The target is a NifU family Fe-S cluster assembly protein of the SUF system, from a Candidatus Woesearchaeota archaeon. Its site combines helical residues, including Gln6, Phe10, Tyr13, Ala62, Val63 and Arg103, with loops around Cys61 and from Ile97 to Ser100.

Target sequence: MIDIYQEELFDHYKSPRNSGSLSNPTIKINDTNPLCGDEISVTVKLKEDTIKDIKFDSRGCAVSVASASKISEELKGKKIKDVLKLDEKFVLDLLGIPISPMRLKCALLSLRTLQKGISRYKNNEK

Starting binder, a 67-residue minibinder: NMTKEEIKKKMYEISEDPSLAFSLVAAMDGKHLDEEEVESLLKEAKDEEMYKKMKELYEQYLKLKNQ

Structure prediction before any mutation:
């Protein structure tokens, strides 16, 4: 049971999906986790407020990298207003293994950074 | 005498913290070992007994990796 979830998550760490950056993004945002030094960059292409493409450039702990990979697959095709509603439970359920308090910020970094980028984008619209 | 893969599986088995085990296995399996990162992860063990067991597995892994 745990072996299957750990293997799937480890594959996302070793072969991160949607890794890199988009050349002409609608949203671009960078962030860090100052406690562990994790760094992340998110680029998003929107069409009618729907995520058409998304890439994460993540440097940091294995949980952070694997989380960004899984989130990138799940969030393609989502409306940005719906992404803003996602919370910690969404991420923990998606990862499929128990995440200790020490790793929680690593697990959440990709989603929180994306949500910051969406919020900033919405605030800058005229 | 365990293989690299058996050592990684044993790391998960002895750990009561799956995300710590996940991070430690990822650090051990990396192309460029960062010994400070591994020691930092080992120090997150809940007690001295787990720390010692995990460190012994790590040291066995290192011997195999250096062959």
């Amino acid at each position: 049971m745990i072996d299957i979830y750990q293997e799937e998550l480890f594959d996302h760490y070793k072969s991160p999906r949607n890794s890199g950056s988009l050349s002409n993004p609608t949203i671009k945002i960078n962030d860090t986790n100052p406690l562990c030094g994790d760094e992340i960059s998110v680029t998003v292409k929107l069409k009618e407020d729907t995520i058409k493409d998304i890439k994460f450039d993540s440097r940091g702990c294995a949980v952070s990298v694997a989380s960004a990979s899984k989130i990138s697959e799940e969030l393609k095709g989502k409306k940005i207003k719906d992404v803003l509603k996602l919370d910690e439970k969404f991420v923990l359920d998606l990862l499929g293994i128990p995440i200790s308090p020490m790793r929680l910020k690593c697990a959440l970094l990709s989603l929180r950074t994306l949500q910051k980028g969406i919020s900033r984008y919405k605030n800058n619209e005229k | 005498n365990m293989t690299k893969e058996e050592i990684k599986k044993k790391m998960y088995e002895i750990s009561e913290d799956p995300s710590l085990a996940f991070s430690l296995v990822a650090a051990m399996d990396g192309k460029h070992l960062d010994e400070e990162e591994v020691e930092s992860l080992l120090k997150e063990a809940k007690d001295e007994e787990m720390y010692k067991k995990m460190k012994e597995l790590y040291e066995q892994y290192l011997k195999l990796k250096n062959q």

All structures and binding effects here come from computation, not measurement. Each trial mutates the current lead, the best design so far.

In the first trial, methionine in place of the binder's Tyr12 and isoleucine in place of Phe22 are predicted to be unfavorable for binding. In the starting design, Tyr12 on the first helix rests against target Gln6, while Phe22 on the second nestles among target Leu9, Phe10, Ala62, Val63, Ala66 and Ile97. The variant cannot be placed reliably. Isoleucine may fill that hydrophobic pocket poorly, though either mutation could be responsible.

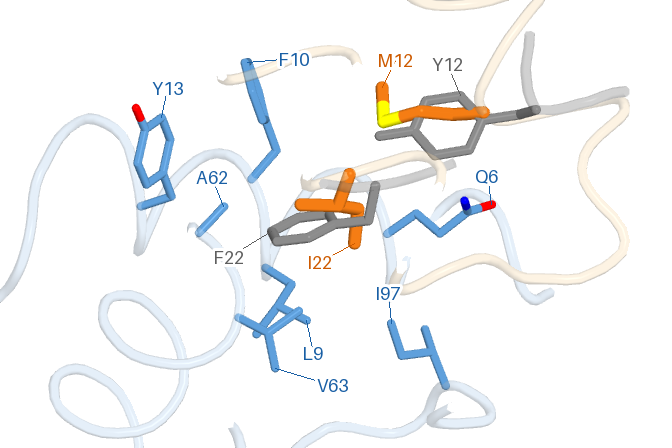
Isoleucine at binder position 22 and methionine at 12 near target Gln6, Phe10 and Val63, with old side chains gray, new ones orange and target residues blue. In every panel, a dashed line is a polar contact in that particular model; the text counts only contacts that most of the models share.

Swapping in phenylalanine in place of Leu41 and valine in place of Glu44 is expected to leave a weaker binder. Both sit on the third helix, where Leu41 grazes target Arg103 and Glu44 forms a salt bridge with it. Valine cannot pair with that charge, which may be why no dependable binding mode emerges.

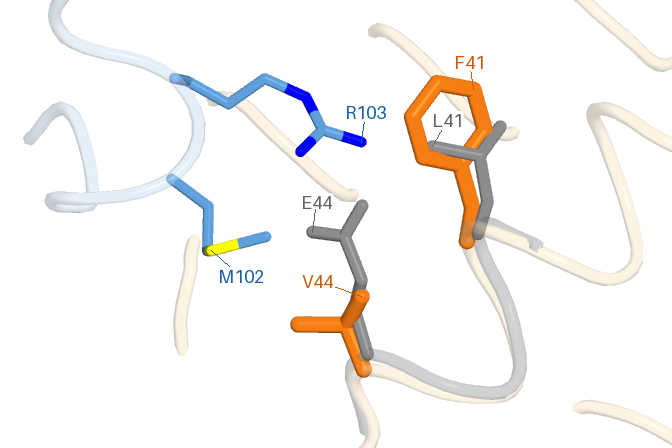
Valine at binder position 44 and phenylalanine at 41, laid onto the earlier pose beside target Met102 and Arg103.

Should the binder take asparagine in place of Lys9, histidine in place of Tyr12, valine in place of Pro18 and methionine in place of Phe22, the modelled hold on the target weakens. Lys9 only brushes target Asp3, but the others meet target Gln6, Pro98 and the hydrophobic pocket, respectively. With so much altered and the pose uncertain, no single cause stands out.

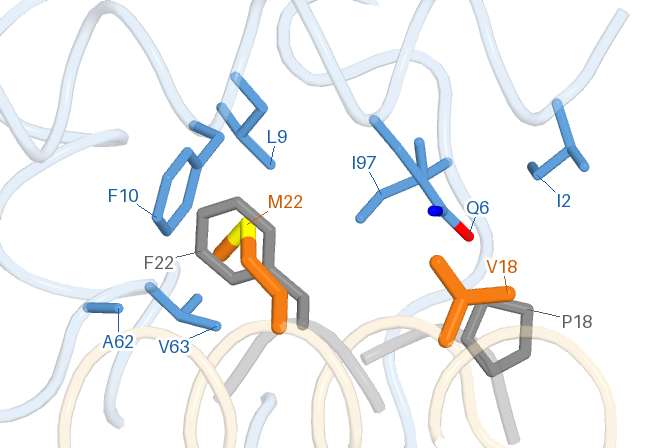
Methionine at binder position 22 and valine at 18, with target Leu9, Phe10, Val63 and Ile97.

Versus the current lead, a variant with phenylalanine in place of Leu20 and tyrosine in place of Glu44 is computed to bind worse. Leu20, on the second helix, lies at the fringe of target Arg103. The placement is again unreliable, and losing Glu44's negative charge is again a plausible reason, although the added bulk could matter too.

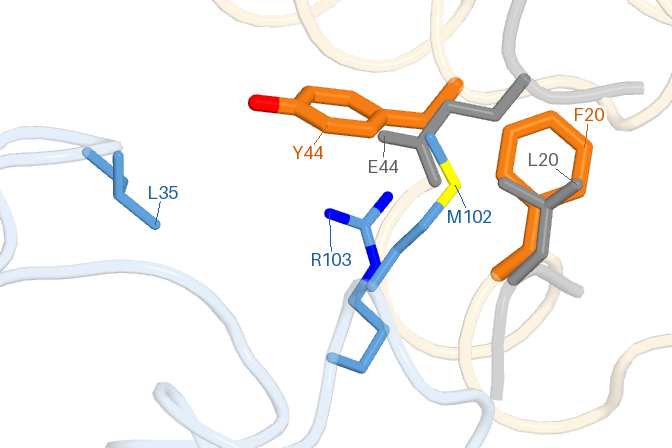
Tyrosine at binder position 44 and phenylalanine at 20, near target Leu35, Met102 and Arg103.

The variant with tryptophan in place of Tyr12 and methionine in place of Ala26 is predicted to bind less tightly. The binder's small Ala26 lies against target Tyr13, so a longer side chain may crowd the interface, as may tryptophan beside target Gln6. No trustworthy pose is available to tell. The starting design remains the current lead.

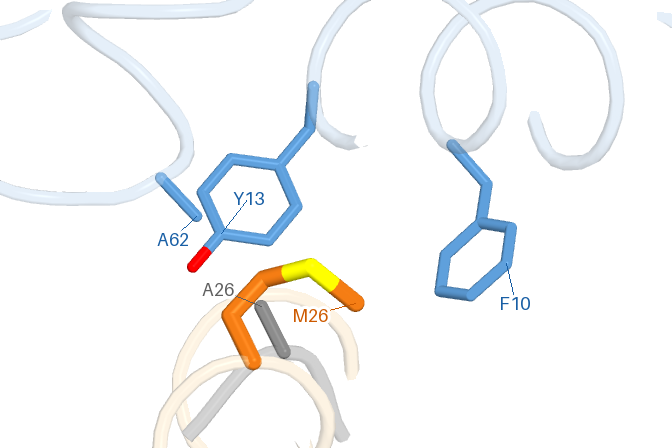
Methionine at binder position 26, with target Phe10, Tyr13 and Ala62.

Glutamate in place of Ser23, with arginine in place of Glu37, is computed to be highly favorable for binding. Ser23, on the second helix, hydrogen-bonds to target Arg103. The longer glutamate contacts target Cys61, Ala62, Val63 and Arg103, and hydrogen-bonds to the backbone of Ala62 and Val63. Backbone NH groups at the start of a helix are good partners for a carboxylate, so this probably explains the gain, though the mutations are not tested separately. Arg37 brings a like charge near target Arg103, and the binder's Asp29 loses touch with target Phe10. Both mutations carry forward.

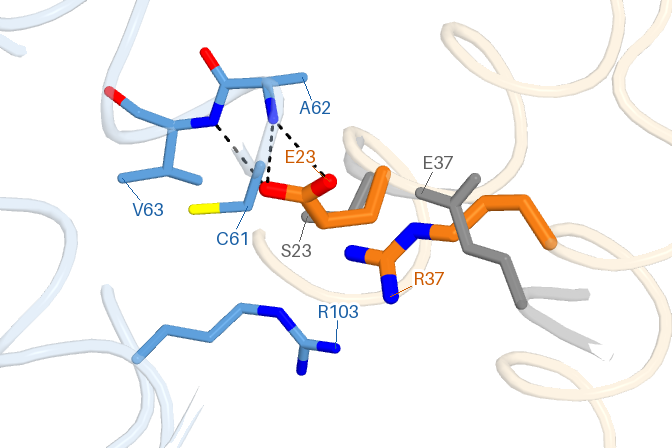
Glutamate at binder position 23 and arginine at 37, with target Cys61, Ala62, Val63 and Arg103.

Swapping in glutamine in place of Tyr12 and leucine in place of Asp17 leaves a much weaker binder in the model. Glutamine keeps the contact with target Gln6 and adds a hydrogen bond, while leucine gives up the loop residue Asp17's faint contact with target Ser100 and Arg103. These small shifts do not explain so large a loss.

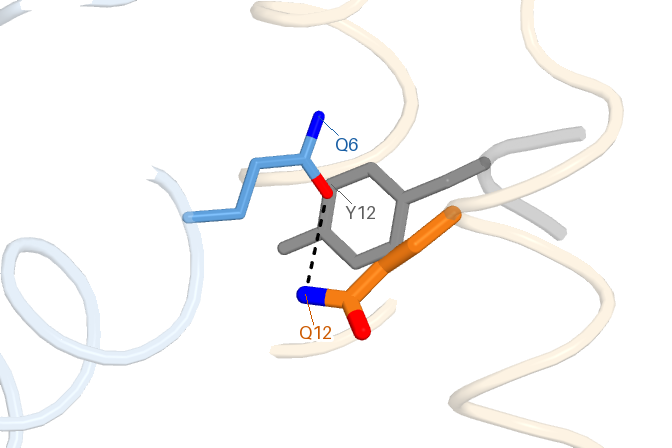
Glutamine at binder position 12 beside target Gln6.

Should phenylalanine in place of Leu20 and histidine in place of Phe22 be adopted, the target is expected to be held far more weakly. The binder has no convincing placement. Histidine is smaller and more polar than phenylalanine and probably suits the hydrophobic pocket badly, but Phe20, near target Arg103, has also appeared in a weaker variant before.

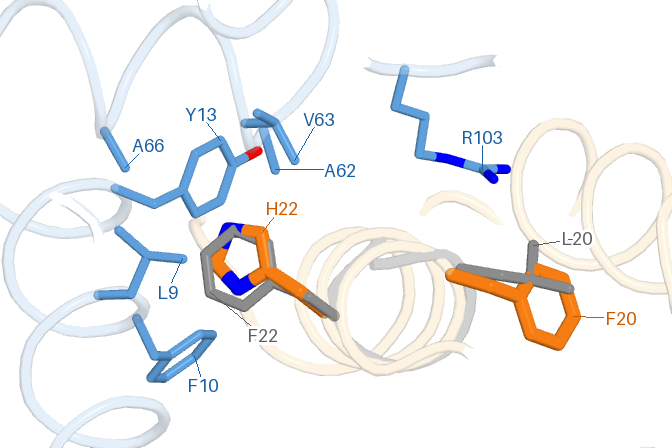
Histidine at binder position 22 and phenylalanine at 20, with target Phe10, Val63, Ala66 and Arg103.

Versus the current lead, histidine in place of Ala27 with aspartate in place of Gly30 is predicted to bind better. Ala27 has no lasting target contact, and Gly30, in the following loop, only skims target Tyr13 and Lys14. Now His27 lies against target Tyr13 and Cys61 and hydrogen-bonds to the Ala62 backbone, while Asp30 touches and hydrogen-bonds to Tyr13. The binder's Asp29 regains target Phe10, and Arg37 no longer sits close to target Arg103. Filling unused space with polar partners seems to pay, and both mutations are kept.

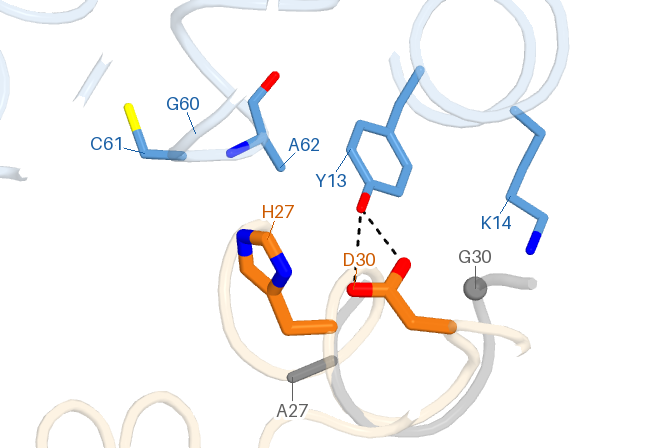
Histidine at binder position 27 and aspartate at 30, with target Tyr13, Lys14, Cys61 and Ala62.

The variant with histidine in place of Asn1 and asparagine in place of Lys9 is expected to bind about as tightly as the current lead. Binder position 1 stays clear of the target, and position 9 loses only its glancing contact with target Asp3. Neither mutation is retained.

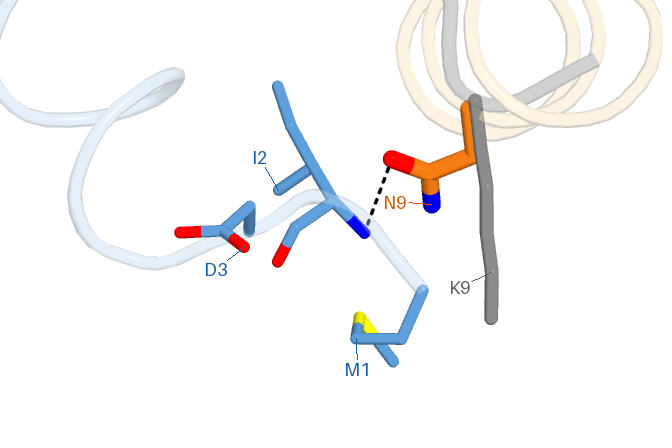
Asparagine at binder position 9, near target Met1, Ile2 and Asp3.

Asparagine in place of Lys9, with phenylalanine in place of Tyr12, is predicted to be highly unfavorable for binding. The binder adopts a different pose: Asn9 meets target Phe10, and Phe12 leaves target Gln6 for Phe10 and Tyr13. Since Asn9 was just tolerated, suspicion falls on Phe12 or the combination.

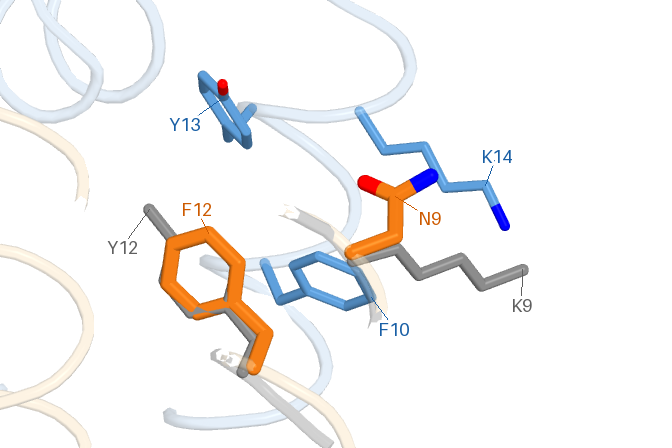
Phenylalanine at binder position 12 and asparagine at 9 near target Phe10, Tyr13 and Lys14, with the old binder laid onto the new pose.

Swapping in phenylalanine in place of Tyr12 and valine in place of Leu33 leaves a roughly equal binder by prediction. Here Phe12 stays against target Gln6, suggesting that tyrosine's hydroxyl can be dispensable, and loop position 33 remains off the interface. The binder's Ala26 gains target Phe10 while His27 loses target Cys61. The current lead stands.

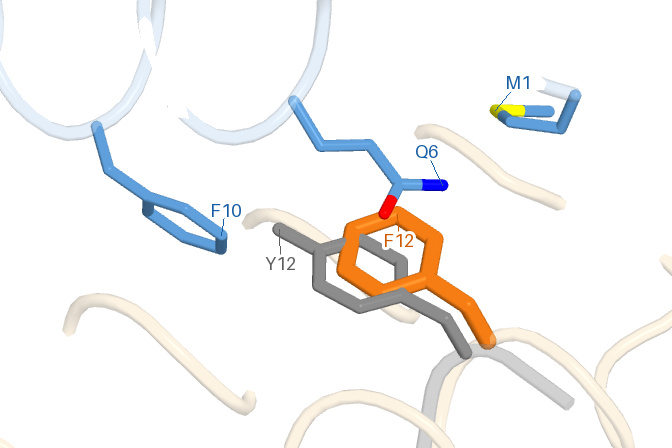
Phenylalanine at binder position 12, with target Met1, Gln6 and Phe10.

Should phenylalanine in place of Tyr12 be joined by alanine in place of Ser15, the computed hold on the target becomes far weaker. Phe12 still meets target Gln6, and first-helix position 15 has no regular target contact either way. Yet the binder's His27 loses target Tyr13, Cys61 and Ala62. Ser15 may help support the binder's shape, though the contacts do not show how.

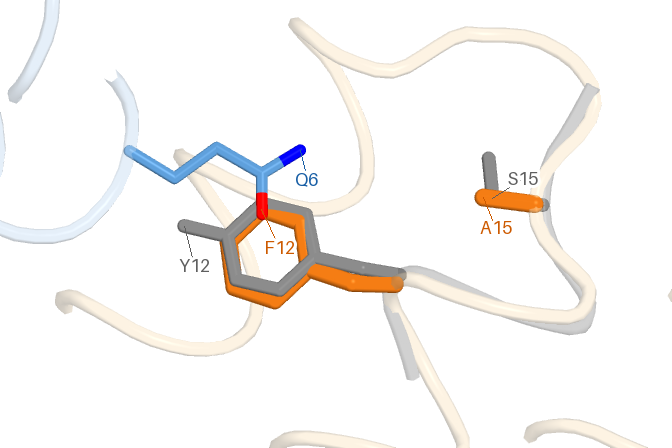
Phenylalanine at binder position 12 and alanine at 15, with target Gln6.

Versus the current lead, a design with glutamine in place of Glu5, valine in place of Ile14, valine in place of Leu33 and leucine in place of Glu39 is modelled to bind better. Only Gln5 reaches the target, lightly touching Ile2 and Glu7. Nearby, the binder's Lys8 gains target Ile2 and a salt bridge with Glu7, and Lys9 gains target Met1, although Val25 loses target Phe10. Removing negative charge may ease the first helix toward the target's acidic N-terminal region, but no mutation can be credited alone. All four carry forward.

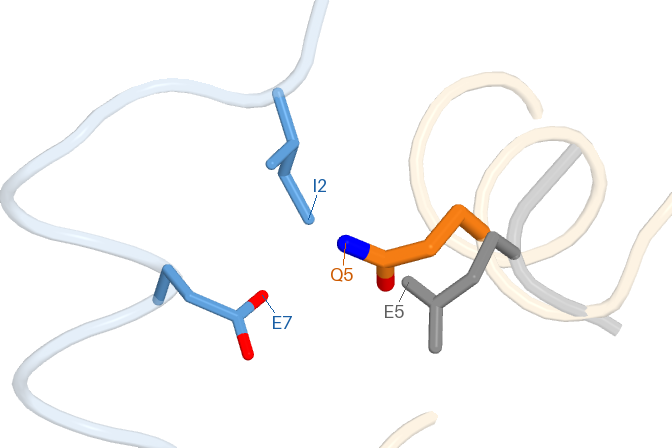
Glutamine at binder position 5, with target Ile2 and Glu7.

The variant with glutamate in place of Tyr12 and asparagine in place of Asp29 is predicted to bind much less tightly. Glu12 trades contact with target Gln6 for likely repulsion from Asp3. Asp29, on the second helix, touches target Phe10 and holds Lys14 through a salt bridge and a backbone hydrogen bond, whereas neutral asparagine just grazes Lys14. The binder's Lys8 contacts also vanish, as does a hydrogen bond from His27 to target Tyr13.

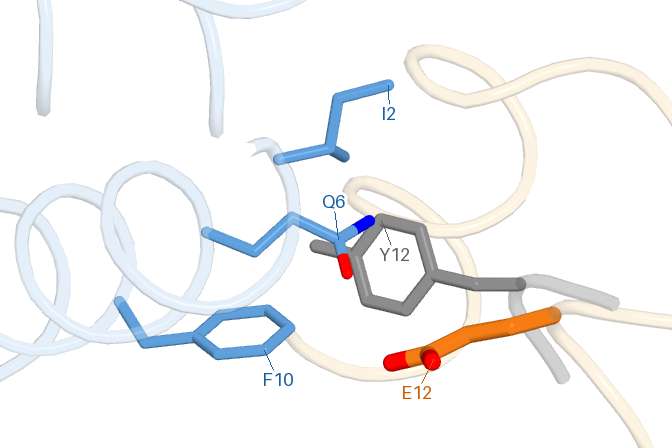
Glutamate at binder position 12, with target Ile2, Gln6 and Phe10.

Tryptophan in place of Glu23, with valine in place of Asp29, is computed to be highly unfavorable for binding. Tryptophan contacts target Leu9, Ala62, Val63 and Ala66 but forfeits glutamate's backbone hydrogen bonds, and valine loses the salt bridge to target Lys14. The pose shifts, and the binder's Lys8 and Lys9 lose their contacts. Hydrophobic bulk appears a poor substitute for these polar anchors.

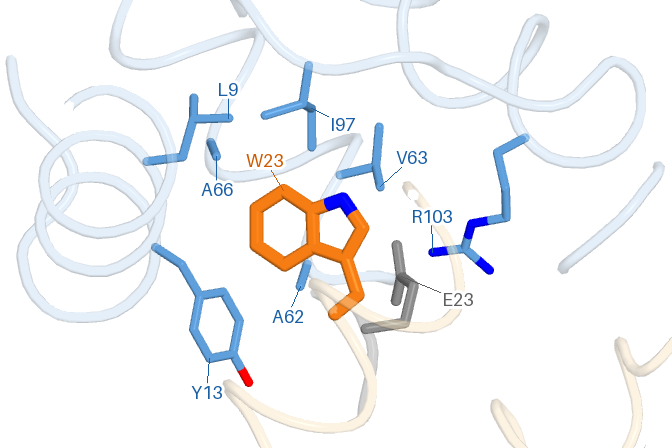
Tryptophan at binder position 23, with target Leu9, Ala62, Val63, Ala66 and Arg103.

The best design overall carries Gln5, Val14, Glu23, His27, Asp30, Val33, Arg37 and Leu39. Its modelled interface is confident, and it is predicted to bind far better than the starting design.

Final sequence: NMTKQEIKKKMYEVSEDPSLAFELVAHMDDKHVDEERVLSLLKEAKDEEMYKKMKELYEQYLKLKNQ

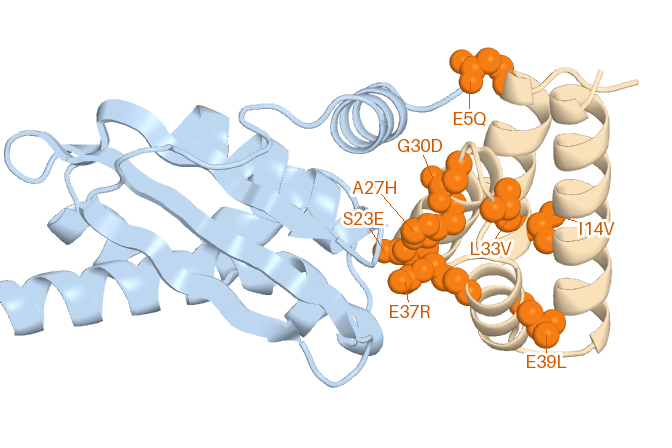
The final complex, with the target pale blue, the binder pale orange and side chains that differ from the start as orange spheres.

For this target, the predictions favor a second helix that sets Phe22 in the hydrophobic pocket and Glu23 against the backbone of target Ala62 and Val63. Around target Tyr13, they favor a small residue at binder position 26 and hydrogen-bonding side chains such as His27 and Asp30. Acidic residues at 29 and 44 pair with target Lys14 and Arg103, and Lys8 pairs with target Glu7. Tyrosine is the safest choice at 12, while Pro18 and Ser19 meet the target's Pro98 to Ser100 loop. The predictions disfavor replacing Phe22, putting bulk at 23, removing the charges at 29 or 44, or adding an acid near target Asp3, with the caution that each of these was tested only alongside other mutations.